Q: The target is a DNA methyltransferase, possibly just one domain of it: MVTTDEQIERVRELVASVPAGRVATYGDIAGAAGLSSARTVGWIMRTDSADLPWHRVVPASGRPASHLARRQLARLELEGVPISGDRIDLTRARHRFPPGSGEHGGEPRADDE

The starting design is a 74-residue minibinder: NRPKTKKEQAIEIFEKAAEKLDKKYGKGKLDALFQEGMDEIEERMDAIIAAVKKKDVDAVFEIFEEAYDAYLAR

Here is the predicted structure of the unmutated complex.
Amino acid sequence: MVTTDEQIERVRELVASVPAGRVATYGDIAGAAGLSSARTVGWIMRTDSADLPWHRVVPASGRPASHLARRQLARLELEGVPISGDRIDLTRARHRFPPGSGEHGGEPRADDE
Amino acid sequence: NRPKTKKEQAIEIFEKAAEKLDKKYGKGKLDALFQEGMDEIEERMDAIIAAVKKKDVDAVFEIFEEAYDAYLAR
Repeated sequence: MVTTDEQIERVRELVASVPAGRVATYGDIAGAAGLSSARTVGWIMRTDSADLPWHRVVPASGRPASHLARRQLARLELEGVPISGDRIDLTRARHRFPPGSGEHGGEPRADDE
Repeated sequence: NRPKTKKEQAIEIFEKAAEKLDKKYGKGKLDALFQEGMDEIEERMDAIIAAVKKKDVDAVFEIFEEAYDAYLAR
């Protein structure tokens, strides 16, 4: 219902964890953080991301916003992300969040057995 | 049970305004705006932040409408 500071910090941690050469979508981040909406991730990226690799968070279309695209695409290209024109190749660059990092569903189910 | 932080309060205002837009135009429209229409949101970000600080849900909603209309006009 209401997004908490714990969820905001989870979003920030997930973004910080995307390595150079990889990208994640706003929806990928939202899902990994347990949020129902990618739009909240978008807000956090615009208001609380100055210290984060925000350039690695991209729309599901692979096309960054036009006024950011030059900087974002240039950064991603320097990191080795495959890009065709203004579109990021998500099938090749998409980061998968590790299941055991302690963030999504992070109960230690393996410990039960 | 604990007091909401400034970030939590800000997101609540943002989400209430987004919910009003969802009710008016349908949920998928706002997602497209924040994922695909970033130019329009970024141009208005200072105004959105100011309205969020005033806890003025209606002002944020109106700015979302302006951004959405501009996004559709592209």

What site does it cover?

A: A mostly helical surface, where the target's Trp43 lies between Arg39 and Arg46, with Asp5 and Asp48 nearby. All structures and changes in binding here are computed, not measured. Each candidate builds on the best design so far, the baseline, and only an improvement replaces it.

Q: Suppose Val52 to Phe is introduced in the binder's third helix. What happens to binding?

A: It probably weakens. Both side chains rest against target Trp43, but binder Glu42 loses touch with target His67. The larger ring may shift the fit.

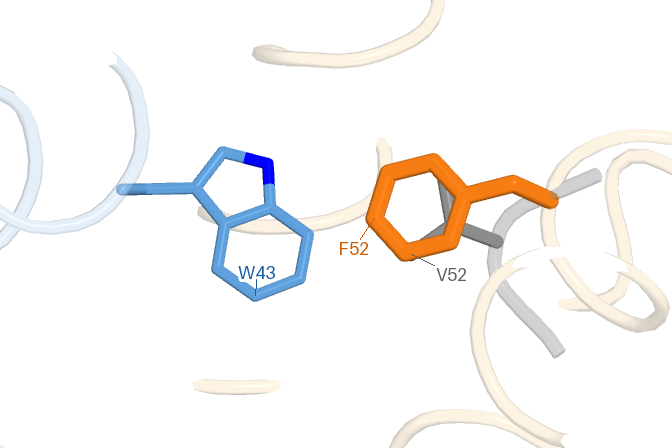
Val52 to Phe beside target Trp43, with the old side chain gray, the new one orange and target residues blue. Here and below, any dashes link polar atoms that lie close in one sampled model; the discussion ignores those that don't recur across predictions.

Q: Does Gln35 to Glu, in the second helix, leave binding intact?

A: Yes, and predicted binding improves. Glutamine only grazes target Tyr26, Ala38 and Pro59, whereas glutamate meets target Ala60 and hydrogen-bonds to its backbone. That anchor seems to outweigh losses elsewhere, including binder Asp39's bond to target His67. Glu35 joins the baseline.

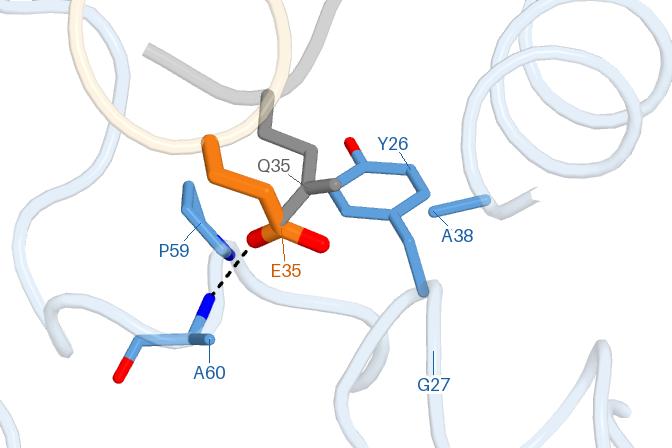
Gln35 to Glu near target Tyr26, Ala38, Pro59 and Ala60.

Q: What do you anticipate from Phe14 to Glu, in the first helix?

A: A large predicted decline. The phenyl ring lies against target Arg39 and Trp43, and with glutamate no reliable bound arrangement emerges. A negative charge apparently cannot replace the ring, even beside arginine.

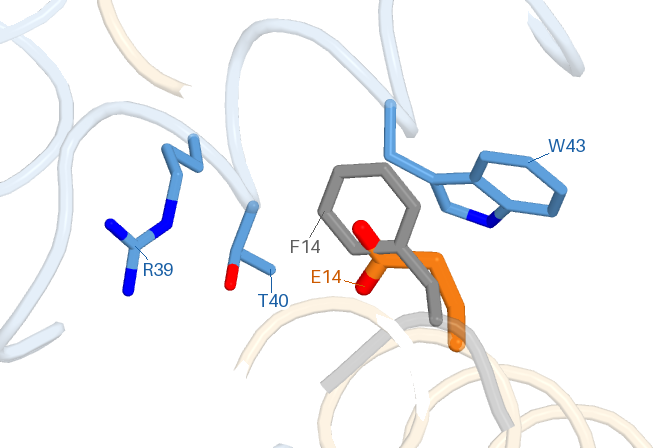
Phe14 to Glu near target Arg39, Thr40 and Trp43.

Q: Were the first helix to carry Ala10 to Leu and Phe14 to Asn, how would the binder fare?

A: Likely far worse than the baseline. Ala10 only skims target Trp43, while Phe14 sits against it, and the mutant cannot be placed with confidence. Losing the ring is a plausible cause, but the two effects aren't separated.

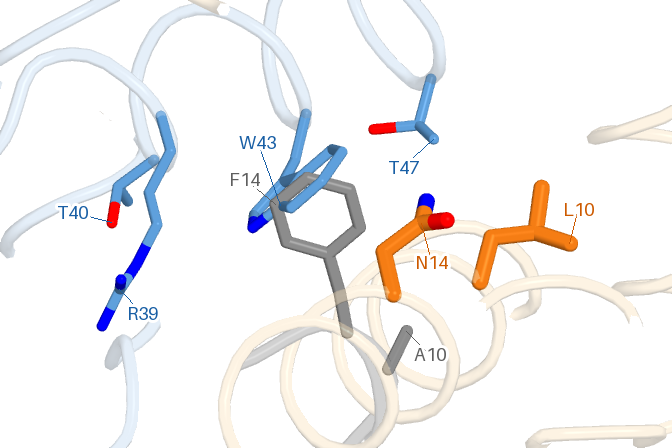
Ala10 to Leu and Phe14 to Asn near target Arg39, Trp43 and Thr47.

Q: Good or bad for binding: Met45 to Phe, in the third helix?

A: Neither, by prediction. Both hydrophobic side chains touch target Trp43 and Arg46, so the ring finds no new partner. Met45 stays.

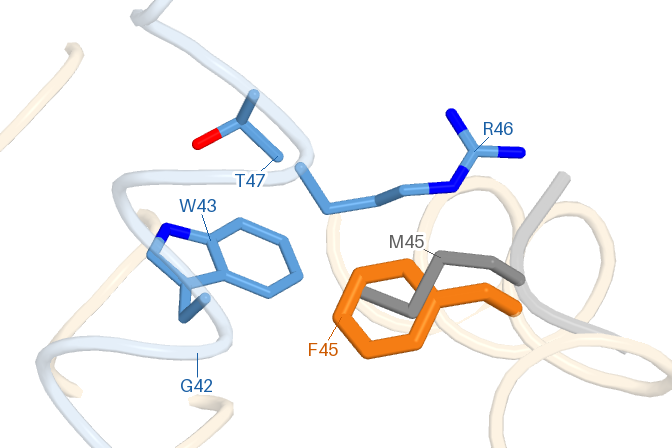
Met45 to Phe beside target Trp43 and Arg46.

Q: Suppose the first helix takes Lys7 to Met and Glu15 to Met. What follows?

A: Binding probably weakens greatly, and no dependable complex emerges. Lys7 forms a salt bridge with target Asp48, and Glu15 hydrogen-bonds to target Thr40. Methionine suits neither role, though either mutation could be responsible.

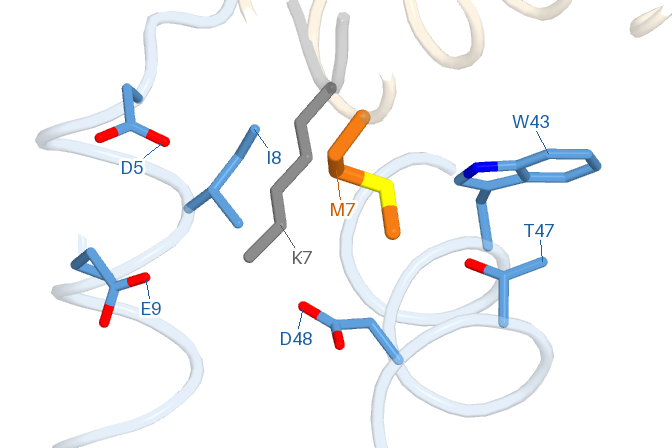
Lys7 to Met near target Ile8, Trp43 and Asp48.

Q: Does Phe14 to Tyr preserve binding?

A: Yes, and it is expected to improve it. The ring still contacts target Arg39 and Trp43, and its added hydroxyl bonds to the Arg39 backbone, which likely explains the gain. Tyr14 is carried forward.

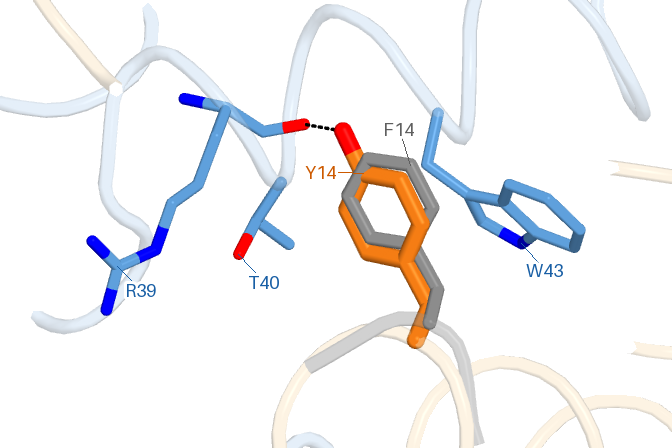
Phe14 to Tyr near target Arg39, Thr40 and Trp43.

Q: What would you expect from Glu8 to Asp, in the first helix?

A: A steep drop in predicted binding. Glutamate touches target Thr4 and Asp5 and bonds to the Asp5 backbone, despite their like charges. The shorter aspartate loses these contacts yet stays near Asp5, presumably leaving repulsion without compensation.

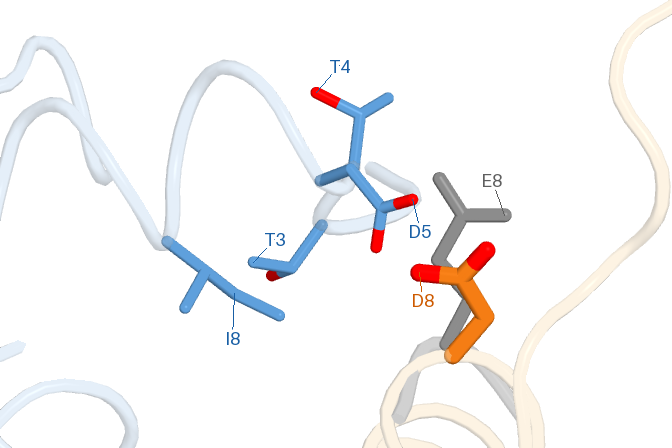
Glu8 to Asp beside target Thr4 and Asp5.

Q: With Glu36 to Tyr in the second helix, plus Met45 to Phe, how would the candidate compare?

A: Likely better than the baseline, so both are kept. Glu36 has no steady partner, but tyrosine lies against target Ala60 and Ser61, and binder Glu35 gains hydrogen bonds to the target backbone. Phe45 retains methionine's partners. Its earlier neutral result points toward Tyr36 as the source, although Tyr36 is not isolated here.

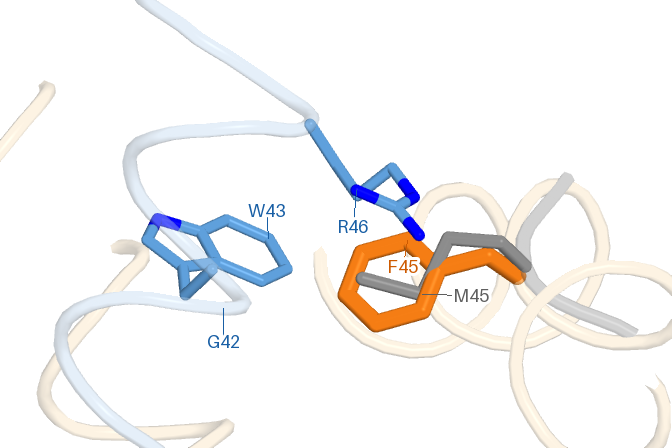
Met45 to Phe near target Gly42, Trp43 and Arg46.

Q: Is Phe45 to Tyr good or bad?

A: Very bad, as modelled. Tyrosine keeps the ring contacts and adds hydrogen bonds to the backbone of target Gly42 and Trp43. However, binder Asp31 loses target Ser37 and Ala38, and binder Lys27 approaches the like-charged target Arg39. Accommodating the hydroxyl may disturb the wider interface.

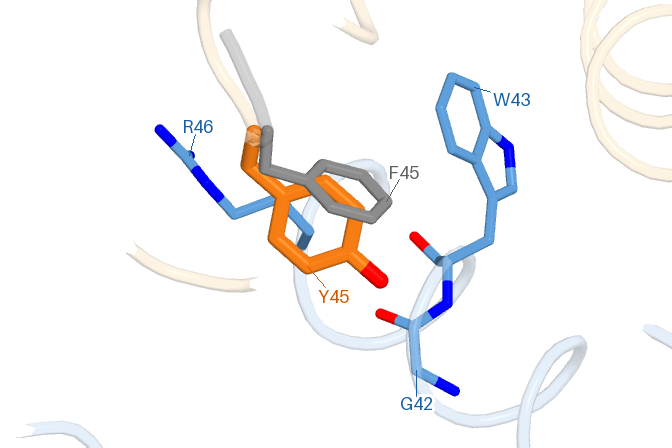
Phe45 to Tyr near target Gly42, Trp43 and Arg46.

Q: Suppose Val52 to Leu is introduced. What happens?

A: Binding probably falls sharply. Valine touches target Trp43, while the leucine candidate has no trustworthy placement. Together with the phenylalanine result, this suggests little room for a larger side chain.

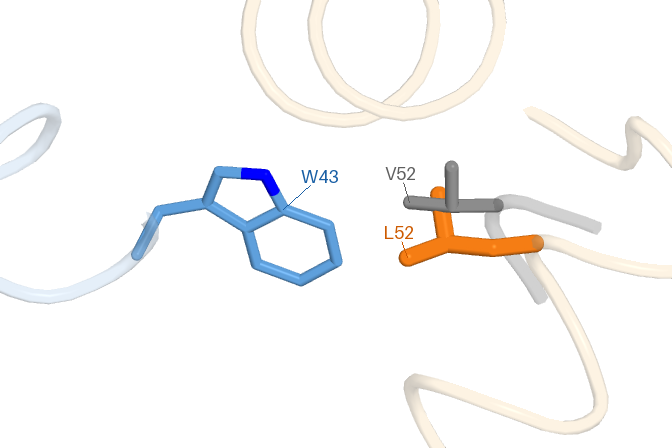
Val52 to Leu beside target Trp43.

Q: Do Ala18 to Ser and Leu30 to Arg, in the first and second helices, leave binding intact?

A: No, they are predicted to impair it severely. Both original residues offer nonpolar surface to target Arg39. Serine hardly reaches it, and arginine brings a positive charge close. Lost packing and repulsion could each contribute.

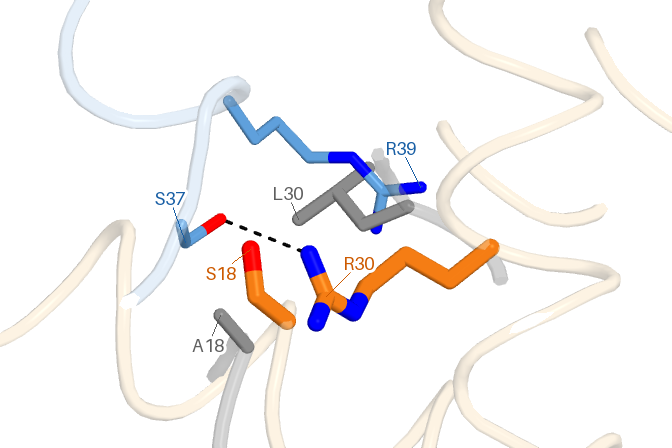
Ala18 to Ser and Leu30 to Arg near target Ser37 and Arg39.

Q: What outcome do you anticipate for Phe45 to Gln?

A: A large computed decline. Glutamine keeps target Arg46 but loses Trp43, and binder Glu15's salt bridge to target Arg39 disappears. A polar amide probably covers tryptophan less well than phenylalanine or methionine does.

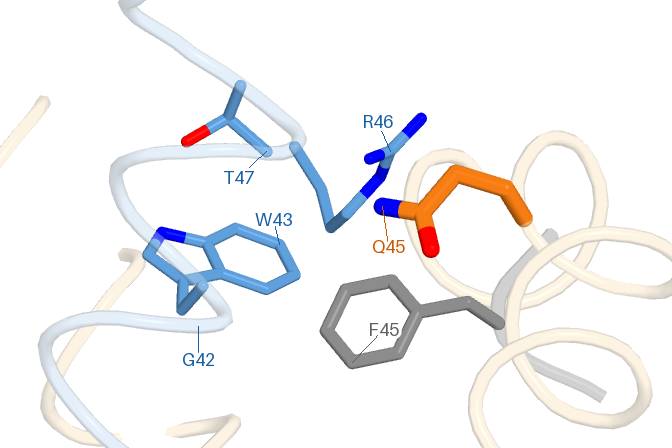
Phe45 to Gln beside target Trp43 and Arg46.

Q: Were the binder to carry Tyr14 to Met, how would it fare?

A: Likely far worse than the baseline, with no convincing bound structure. Methionine is hydrophobic but lacks the flat ring and hydroxyl that meet target Trp43 and Arg39, so hydrophobicity alone seems insufficient.

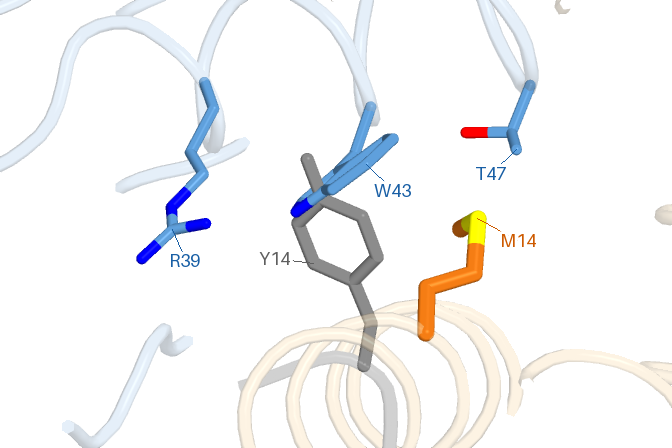
Tyr14 to Met near target Arg39, Trp43 and Thr47.

Q: Good or bad: Ala18 to Ile together with Glu42 to Phe, the latter in the third helix?

A: Bad, by a wide predicted margin. Ile18 still touches target Arg39. Phe42 reaches target Tyr26 and Gly42 but gives up glutamate's hydrogen bond to His67, and binder Glu15 loses its salt bridge. Added bulk may not repay those losses, though neither mutation can be singled out.

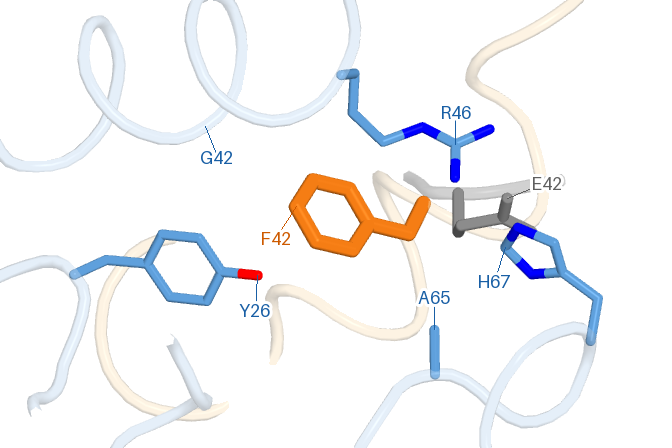
Glu42 to Phe near target Tyr26, Arg46, Ala65 and His67.

Q: Suppose the mutation is Tyr14 to Asn. What happens to binding?

A: It probably weakens drastically, leaving the binder's position uncertain. Asparagine can form hydrogen bonds, but is presumably too short and polar to span target Arg39 and Trp43 as tyrosine does.

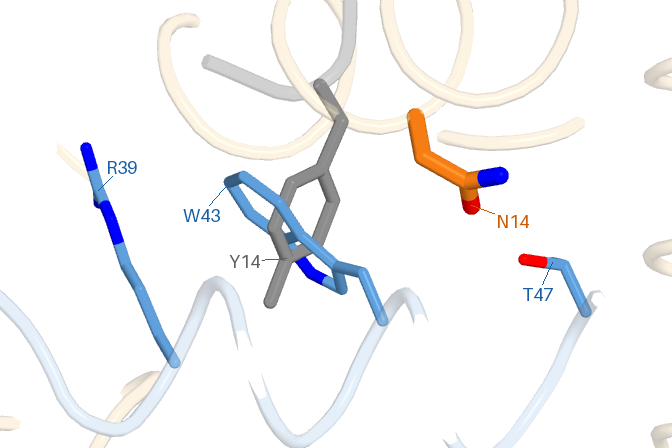
Tyr14 to Asn near target Arg39, Trp43 and Thr47.

Q: Does Tyr14 to Phe leave binding intact?

A: No, predicted binding declines, though less than with methionine or asparagine. The ring contacts survive while the bond to target Arg39's backbone goes, supporting a contribution from the hydroxyl itself.

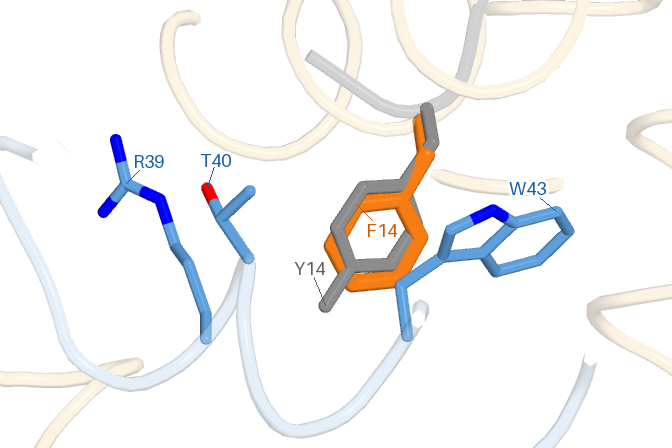
Tyr14 to Phe near target Arg39, Thr40 and Trp43.

Q: Which design comes out best overall?

A: The one carrying Phe14 to Tyr, Gln35 to Glu, Glu36 to Tyr and Met45 to Phe. It is predicted to bind far better than the start, with a confidently modelled interface.

Its sequence is: NRPKTKKEQAIEIYEKAAEKLDKKYGKGKLDALFEYGMDEIEERFDAIIAAVKKKDVDAVFEIFEEAYDAYLAR

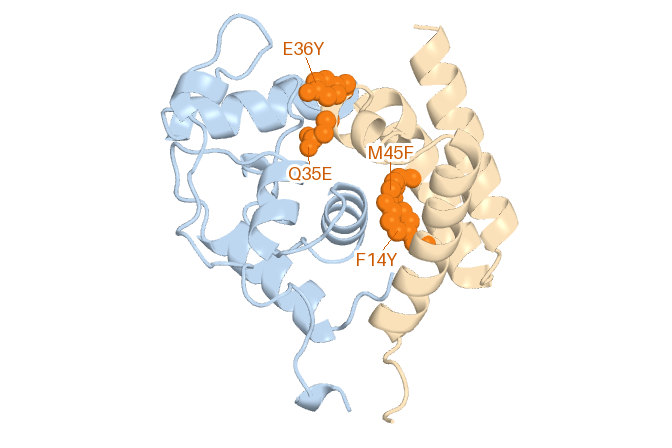
The whole final complex, with the target pale blue, the binder pale orange and side chains that differ from the start as orange spheres.

Q: What does this target want from a binder?

A: The predictions favor an aromatic ring at binder position 14, preferably tyrosine, against target Arg39 and Trp43. Trp43 also suits phenylalanine or methionine at binder position 45 and compact valine at 52. Around target Arg39, the favored design combines nonpolar Ala18 and Leu30 with acidic Glu15 and Asp22.

Farther out, binder Glu35 and Tyr36 engage the target's Ala60 loop, while binder Glu8, Lys7 and Glu42 make polar contacts with target Asp5, Asp48 and His67, respectively.

The predictions argue against removing the binder's ring at 14, shortening Glu8, enlarging Val52 or adding polar groups at 45. Less certainly, they also discourage placing positive charge beside target Arg39.